The target is an HPt domain-containing protein, with the sequence: MNPVQLDRELIDEIKQVERVTGQSNLFSGFVSQLEGSLAEFRPTFSDCVARGDTNGAARAAHTLLGACRQLGARELSDLFAAIEGSAKAGDYAEAQRKFDAGAQLIAQSLEALKRA

The starting design is a 77-residue minibinder: NEAEEELKRLARYLADNGSFVPTKQFLADLLAAFLGPKDEEQQKKADEKIDKAMDKFPDDELTEEEFEEIIHAVFHQ

This is the structural model for those sequences.
């Protein structure tokens, strides 16, 4: 049973910063921030859609894309890139379907990041 | 400095993985970790260095060149 794929080289670079600085909670802190952002995505995106704020909806997805990429969660970054693409095209229902369909990937990725 | 070199290596790694989209907050958190827990005066000076280096770049997202420039500015002021 294989876990989701993480960019271990990137994670190792972040952990090297922990070793050099003596800050043992840097990576885990970033993971906690990502978990919070993921939990808030659906209501944030839905609010933008309800207001007709196309730029806000796309920006919400873009923010998650960057946050995932920065932590080596490459599969999640691909998910939010696809969500952003749908939002920019005005296909909000498809963007929301992609997010909802990614629920297992999100949970598995967070579990893998917490154990990394 | 090992921390500076590790941060620059991280920036290059992110750039090599496609469009480089680090946030200012991500970089600020990394720099604060390097500068570490300090007394109130040292922490204030650290925060000021980071803020000053960030002021030159109005967008929340940074290019690789901007990322490395900020790192260099913080370590060489």
């Amino acid at each position: 049973m294989n876990p989701v794929q993480l960019d271990r080289e990137l994670i190792d670079e972040i952990k090297q910063v922990e070793r050099v600085t003596g800050q043992s909670n840097l990576f885990s802190g970033f993971v906690s921030q990502l978990e919070g952002s993921l939990a808030e995505f659906r209501p944030t995106f839905s609010d933008c859609v309800a207001r007709g704020d196309t730029n806000g909806a796309a920006r919400a997805a873009h923010t998650l894309l960057g946050a995932c990429r920065q932590l080596g969660a490459r599969e999640l970054s691909d998910l939010f890139a696809a969500i952003e693409g749908s939002a920019k095209a005005g296909d909000y229902a498809e963007a929301q379907r992609k997010f909802d369909a990614g629920a297992q990937l999100i949970a598995q990725s967070l579990e893998a990041l917490k154990r990394a | 400095n090992e921390a500076e070199e590790e941060l620059k290596r991280l920036a290059r790694y992110l750039a090599d993985n496609g469009s480089f989209v680090p946030t200012k907050q991500f970089l600020a958190d990394l720099l604060a970790a390097f500068l570490g827990p300090k007394d109130e005066e040292q922490q204030k000076k650290a925060d000021e260095k980071i803020d000053k280096a960030m002021d030159k770049f109005p967008d929340d997202e940074l290019t690789e060149e901007e990322f490395e420039e900020i790192i260099h500015a913080v370590f060489h002021q």

Every structure and outcome here comes from prediction, and none from measurement.

According to the prediction, A33Y makes the binder no better or worse at holding the target. The starting design has no reliable placement on the target, and a tyrosine in place of this helix 2 alanine does not supply one. The start remains the incumbent, the design on which the next mutant is built.

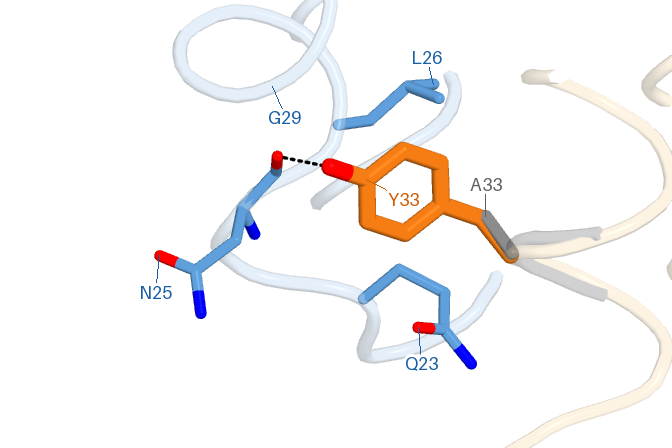
A33Y near target Gln23, Asn25, Leu26 and Gly29, with the old binder overlaid on the new pose, the old side chain gray, the new one orange and target residues blue. Throughout, dashed lines are the polar contacts of just the one model drawn; the description keeps to bonds found in a majority of the models.

With Y13R, in helix 1, predicted binding stays about where it was. Neither the tyrosine nor the arginine version docks convincingly, so there are no trustworthy contacts to compare, and the mutation is not kept.

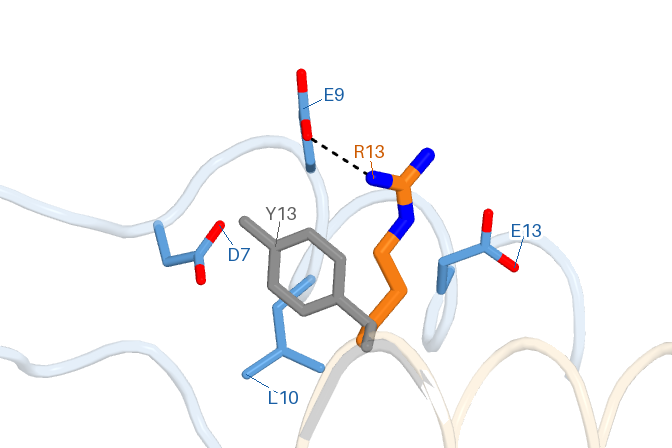
Y13R beside target Asp7, Glu9, Leu10 and Glu13.

Carrying Y13Q, the modelled complex appears less stable than the incumbent's. Glutamine removes an aromatic ring from helix 1, but with both placements uncertain, contacts cannot explain the decline. The binder keeps Tyr13.

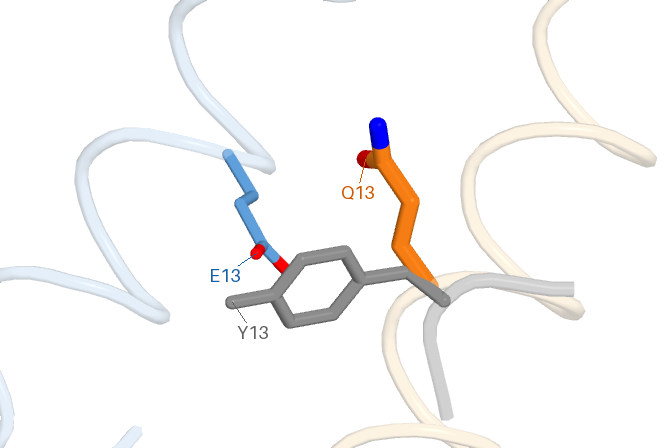
Y13Q near target Glu13, with the old binder overlaid on the new pose.

The E6I mutant is improved in predicted binding relative to the incumbent. The binder now takes up a definite position, with Ile6 of helix 1 lying against target Gln16 and Val20. A branched hydrocarbon presumably suits the valine and the glutamine's methylenes better than a carboxylate, which is costly to take out of water. This mutant becomes the incumbent.

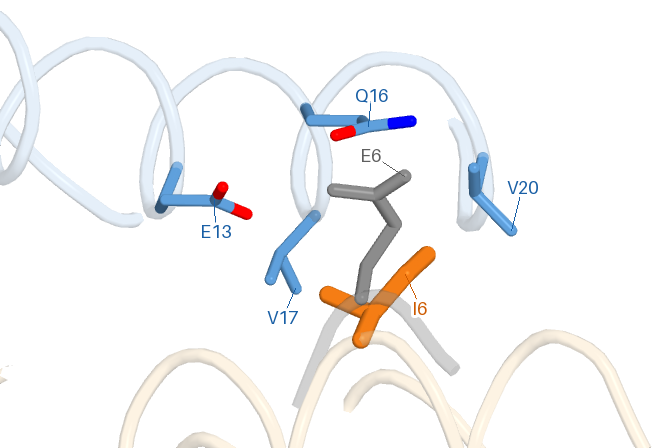
E6I facing target Glu13, Gln16, Val17 and Val20.

Modelled with the target, the A32H mutant seems no different as a binder. Ala32, in binder helix 2, only grazes target Gln23, and histidine finds no lasting partner. The position looks peripheral, and the alanine stays.

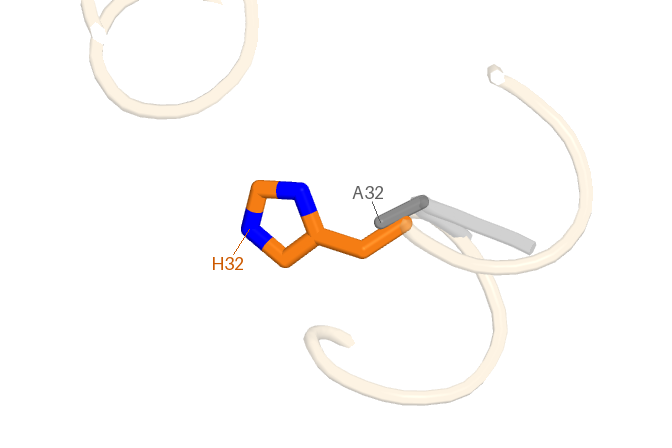
A32H, with no target residue near enough to draw.

The prediction is that L10I makes the binder better at holding the target. In binder helix 1, Leu10 only brushes the target's own Leu10 and Glu13, whereas isoleucine settles against that glutamate. Branching nearer the backbone may fit this surface more closely, and the gain comes even though binder Arg9 loses its hydrogen bond to target Gln16. L10I is carried forward.

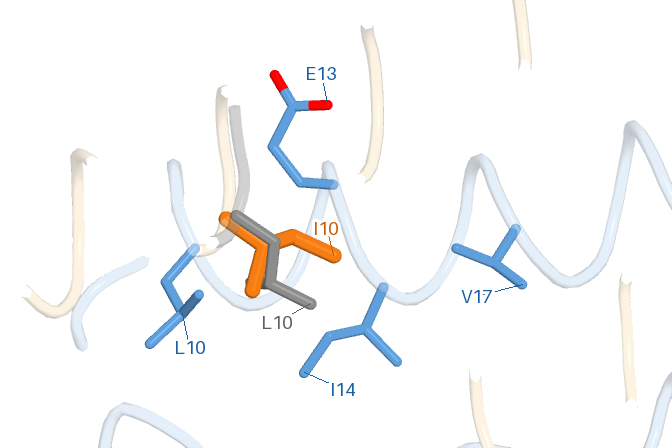
L10I among target Leu10, Glu13, Ile14 and Val17.

With I6N, computed binding deteriorates sharply. Binder Ile6 rests against target Gln16 and Val20, but with asparagine there the binder can no longer be placed reliably. The same was true with glutamate, which suggests that this part of helix 1 needs a hydrophobic anchor. Ile6 is retained.

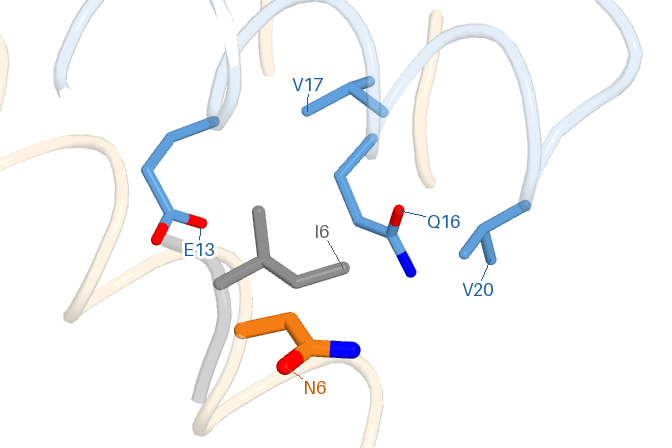
I6N overlaid on the earlier design's pose, with target Glu13, Gln16, Val17 and Val20.

With F26Y in the binder, the predicted complex appears more stable than the incumbent's. Phe26, in binder helix 2, contacts target Ile14, Phe30 and Gln70. Tyrosine gives up Ile14, keeps the other two and adds a hydrogen bond to the backbone of Gln70. The likely advantage is a ring that still covers nonpolar surface while its hydroxyl finds a polar partner. This is the new incumbent.

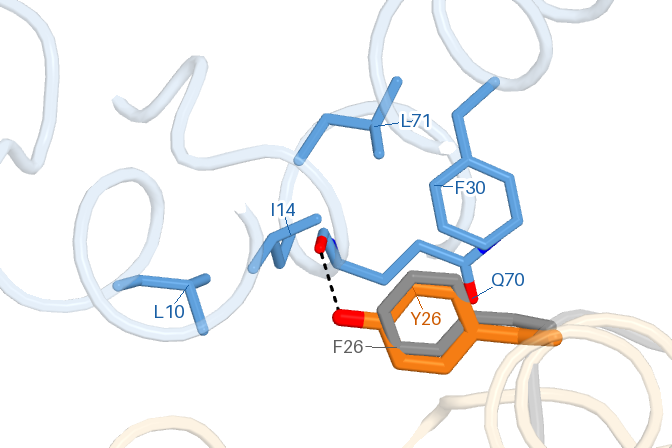
F26Y among target Leu10, Ile14, Phe30, Gln70 and Leu71.

Carrying Y13R on this background, the binder is improved in predicted binding. Its Tyr13 lies along target Glu9, Leu10 and Glu13. Arginine stays against Glu9 and Leu10 and forms salt bridges with target Asp7 and Glu9, which apparently outweigh the like charge of target Arg74 nearby. Binder Leu14 also comes against target Leu10, and binder Asn17 gains a hydrogen bond to target Asp7. The same mutation made no difference at the start, probably because charge pairing helps only once the binder is seated. This time it is kept.

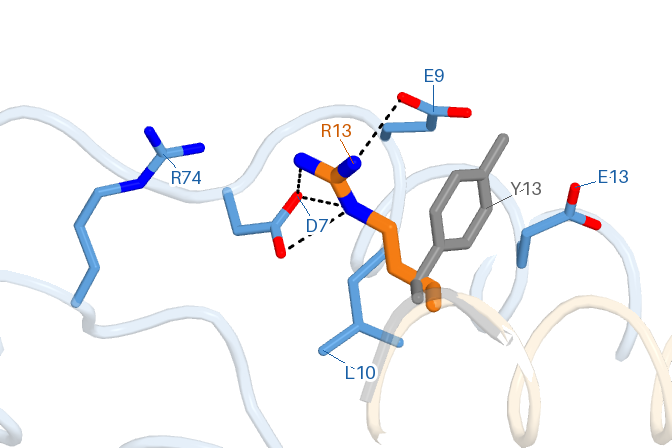
Y13R with target Asp7, Glu9, Leu10, Glu13 and Arg74.

The E61R mutant, modelled in the complex, seems a much weaker binder. Glu61, in a binder loop, hydrogen bonds to target His62. Arginine still touches the histidine but loses that bond, and the one between binder Asn17 and target Asp7 goes too. The histidine may need an acceptor, which a carboxylate offers and a guanidinium does not. Glu61 stays.

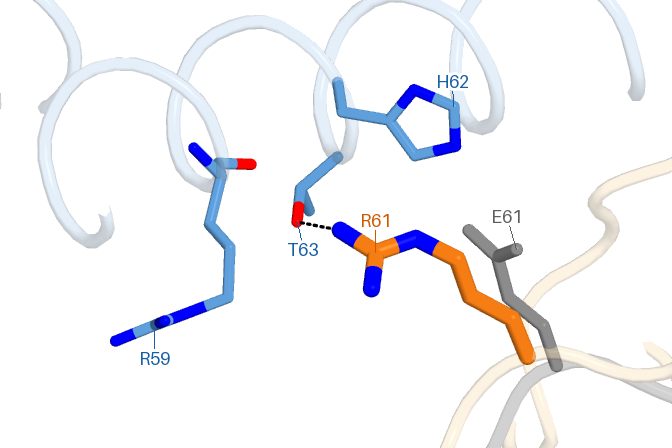
E61R beside target Arg59, His62 and Thr63.

By the prediction, L30K makes the binder far worse at holding the target. Leu30, in binder helix 2, sits against target Phe30, and with lysine the binder loses any dependable placement. The cost of burying a charge in this nonpolar contact is the probable reason. The mutant is dropped.

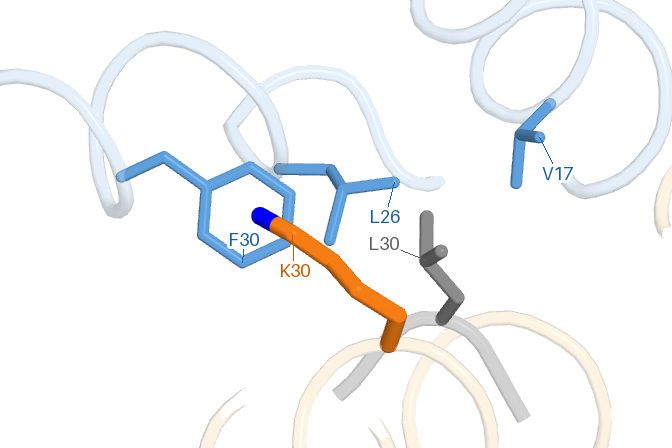
L30K overlaid on the earlier design's pose, with target Val17, Leu26 and Phe30.

For F34V, expected binding deteriorates relative to the incumbent. Phe34, in binder helix 2, spans target Val17, Val20 and Thr21, while valine only skims Val17 and Thr21. Binder Ile6, Ile10 and Ala33 pick up contacts with target Val20, Ile14 and Leu26 respectively, but these seem not to repay the loss of the ring. The phenylalanine remains.

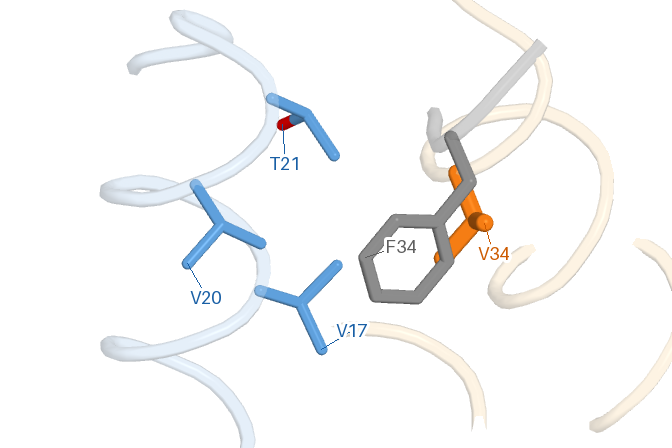
F34V opposite target Val17, Val20 and Thr21.

Carrying I10L/Y26F, the computed complex appears far less stable than the incumbent's. At binder position 10, either side chain now meets target Leu10 and Glu13. Binder Phe26 regains target Ile14 but lacks the hydrogen bond to the target's Gln70 backbone, and binder Leu30 adds a contact with target Val17. The missing bond is a plausible cause, but both reversions undo earlier gains, so the loss cannot be assigned to one. Neither is kept.

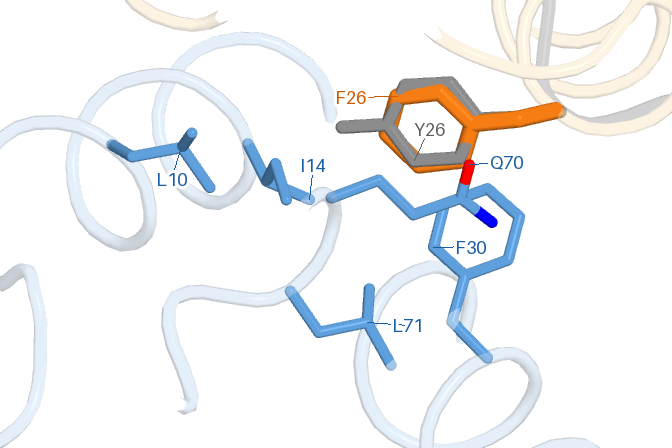
Y26F among target Leu10, Ile14, Phe30, Gln70 and Leu71.

With F34Q, the binder is severely impaired in predicted binding. Of target Val17, Val20 and Thr21, glutamine contacts only Val17, and binder Ala33 comes away from target Gln23. The drop is larger than with valine, suggesting that polarity on this largely nonpolar patch adds to the cost of covering less of it. The incumbent stands.

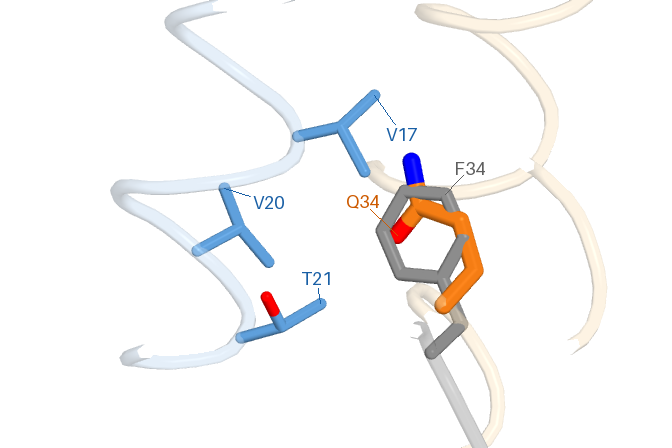
F34Q opposite target Val17, Val20 and Thr21.

In the model, the M54L mutant seems to bind no differently. Position 54 is in binder helix 3, where neither methionine nor leucine makes sustained contact with the target, so a conservative swap presumably has little to alter. Met54 stays.

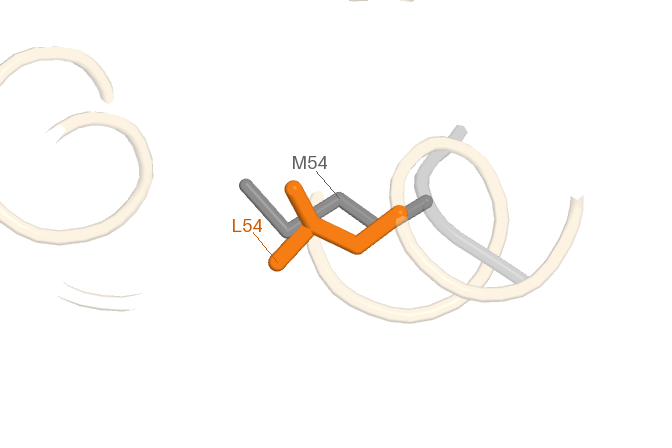
M54L, with no target residue within drawing range.

According to the prediction, V21M/D29K makes the binder better at holding the target. Val21, in a binder loop, has no regular partner, whereas the longer, flexible methionine reaches target His62, Leu65, Gly66 and Arg69. In binder helix 2, Lys29 lies against target Phe30, as Asp29 did, and in helix 1 Ile10 loses its contact with target Leu10. The methionine's new surface is an attractive explanation, but the charge reversal may also contribute, and neither is tested alone. Both pass into the incumbent.

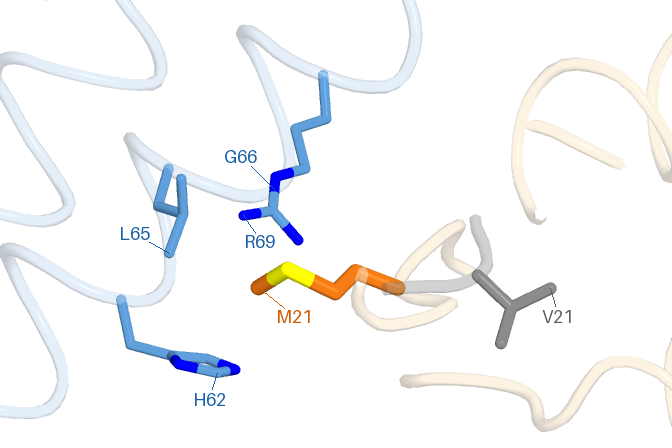
V21M with target His62, Leu65, Gly66 and Arg69.

With N17Q/F34L, predicted binding persists essentially unchanged. In binder helix 1, Gln17 trades the asparagine's hydrogen bond to target Asp7 for one to the backbone of target Arg69. Binder Leu34 keeps target Val17 but not Val20 or Thr21. Elsewhere, binder Ile6 and Ile10 gain target Val20 and Leu10, and binder Thr23 gains a hydrogen bond to target Gln70, while binder Glu2, Leu14 and Ala33 lose target Val20, Gln70 and Thr21 respectively. Leucine may be large and nonpolar enough to replace the ring, or the two mutations may offset each other. The pair is not adopted.

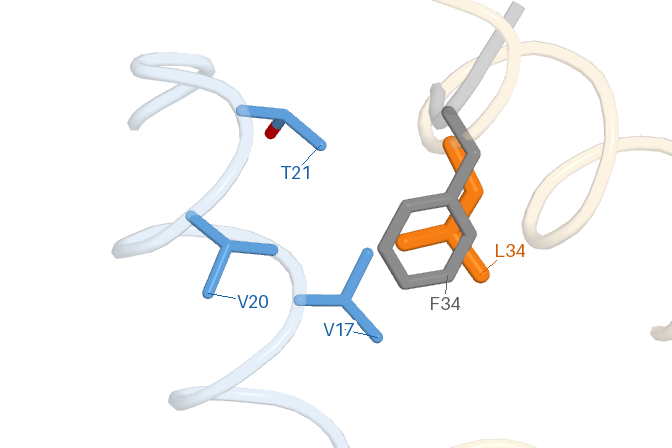
F34L opposite target Val17, Val20 and Thr21.

The best design overall carries E6I/L10I/Y13R/V21M/F26Y/D29K. Its interface is modelled with confidence, and it is predicted to bind far better than the start.

Its sequence is: NEAEEILKRIARRLADNGSFMPTKQYLAKLLAAFLGPKDEEQQKKADEKIDKAMDKFPDDELTEEEFEEIIHAVFHQ

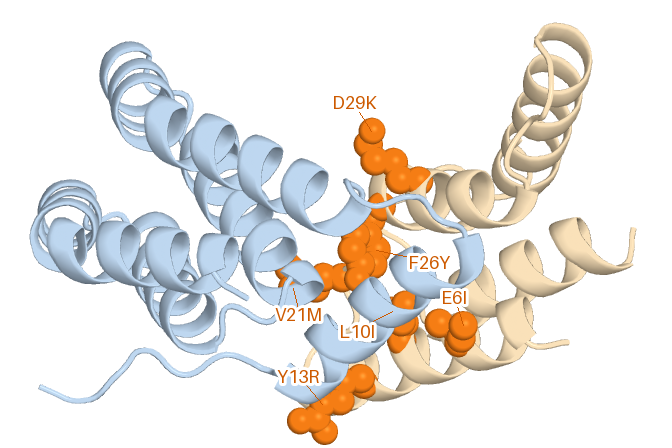
The whole final complex, with the target pale blue, the binder pale orange and the side chains that differ from the start as orange spheres.

The predictions favor a binder that presents nonpolar side chains from two helices to the target's helical face. On binder helix 1, that means isoleucine at position 6, against target Gln16, and at position 10, against target Glu13. On helix 2, it means leucine at 30, against target Phe30, and a large hydrophobic residue at 34, over target Val17, Val20 and Thr21. Phenylalanine is best supported there, with leucine tolerated alongside N17Q.

Around this core they favor matched polar groups: binder Tyr26 for the backbone of target Gln70, binder Arg13 for target Asp7 and Glu9, and binder Glu61 for target His62. Binder Met21, reaching target His62 to Arg69, is favored jointly with Lys29. The things to avoid are polar or charged residues at binder positions 6, 30 and 34, a small side chain at 34, and arginine at 61. The substitutions tried at 32 and 54, at or beyond the edge of the interface, make little predicted difference.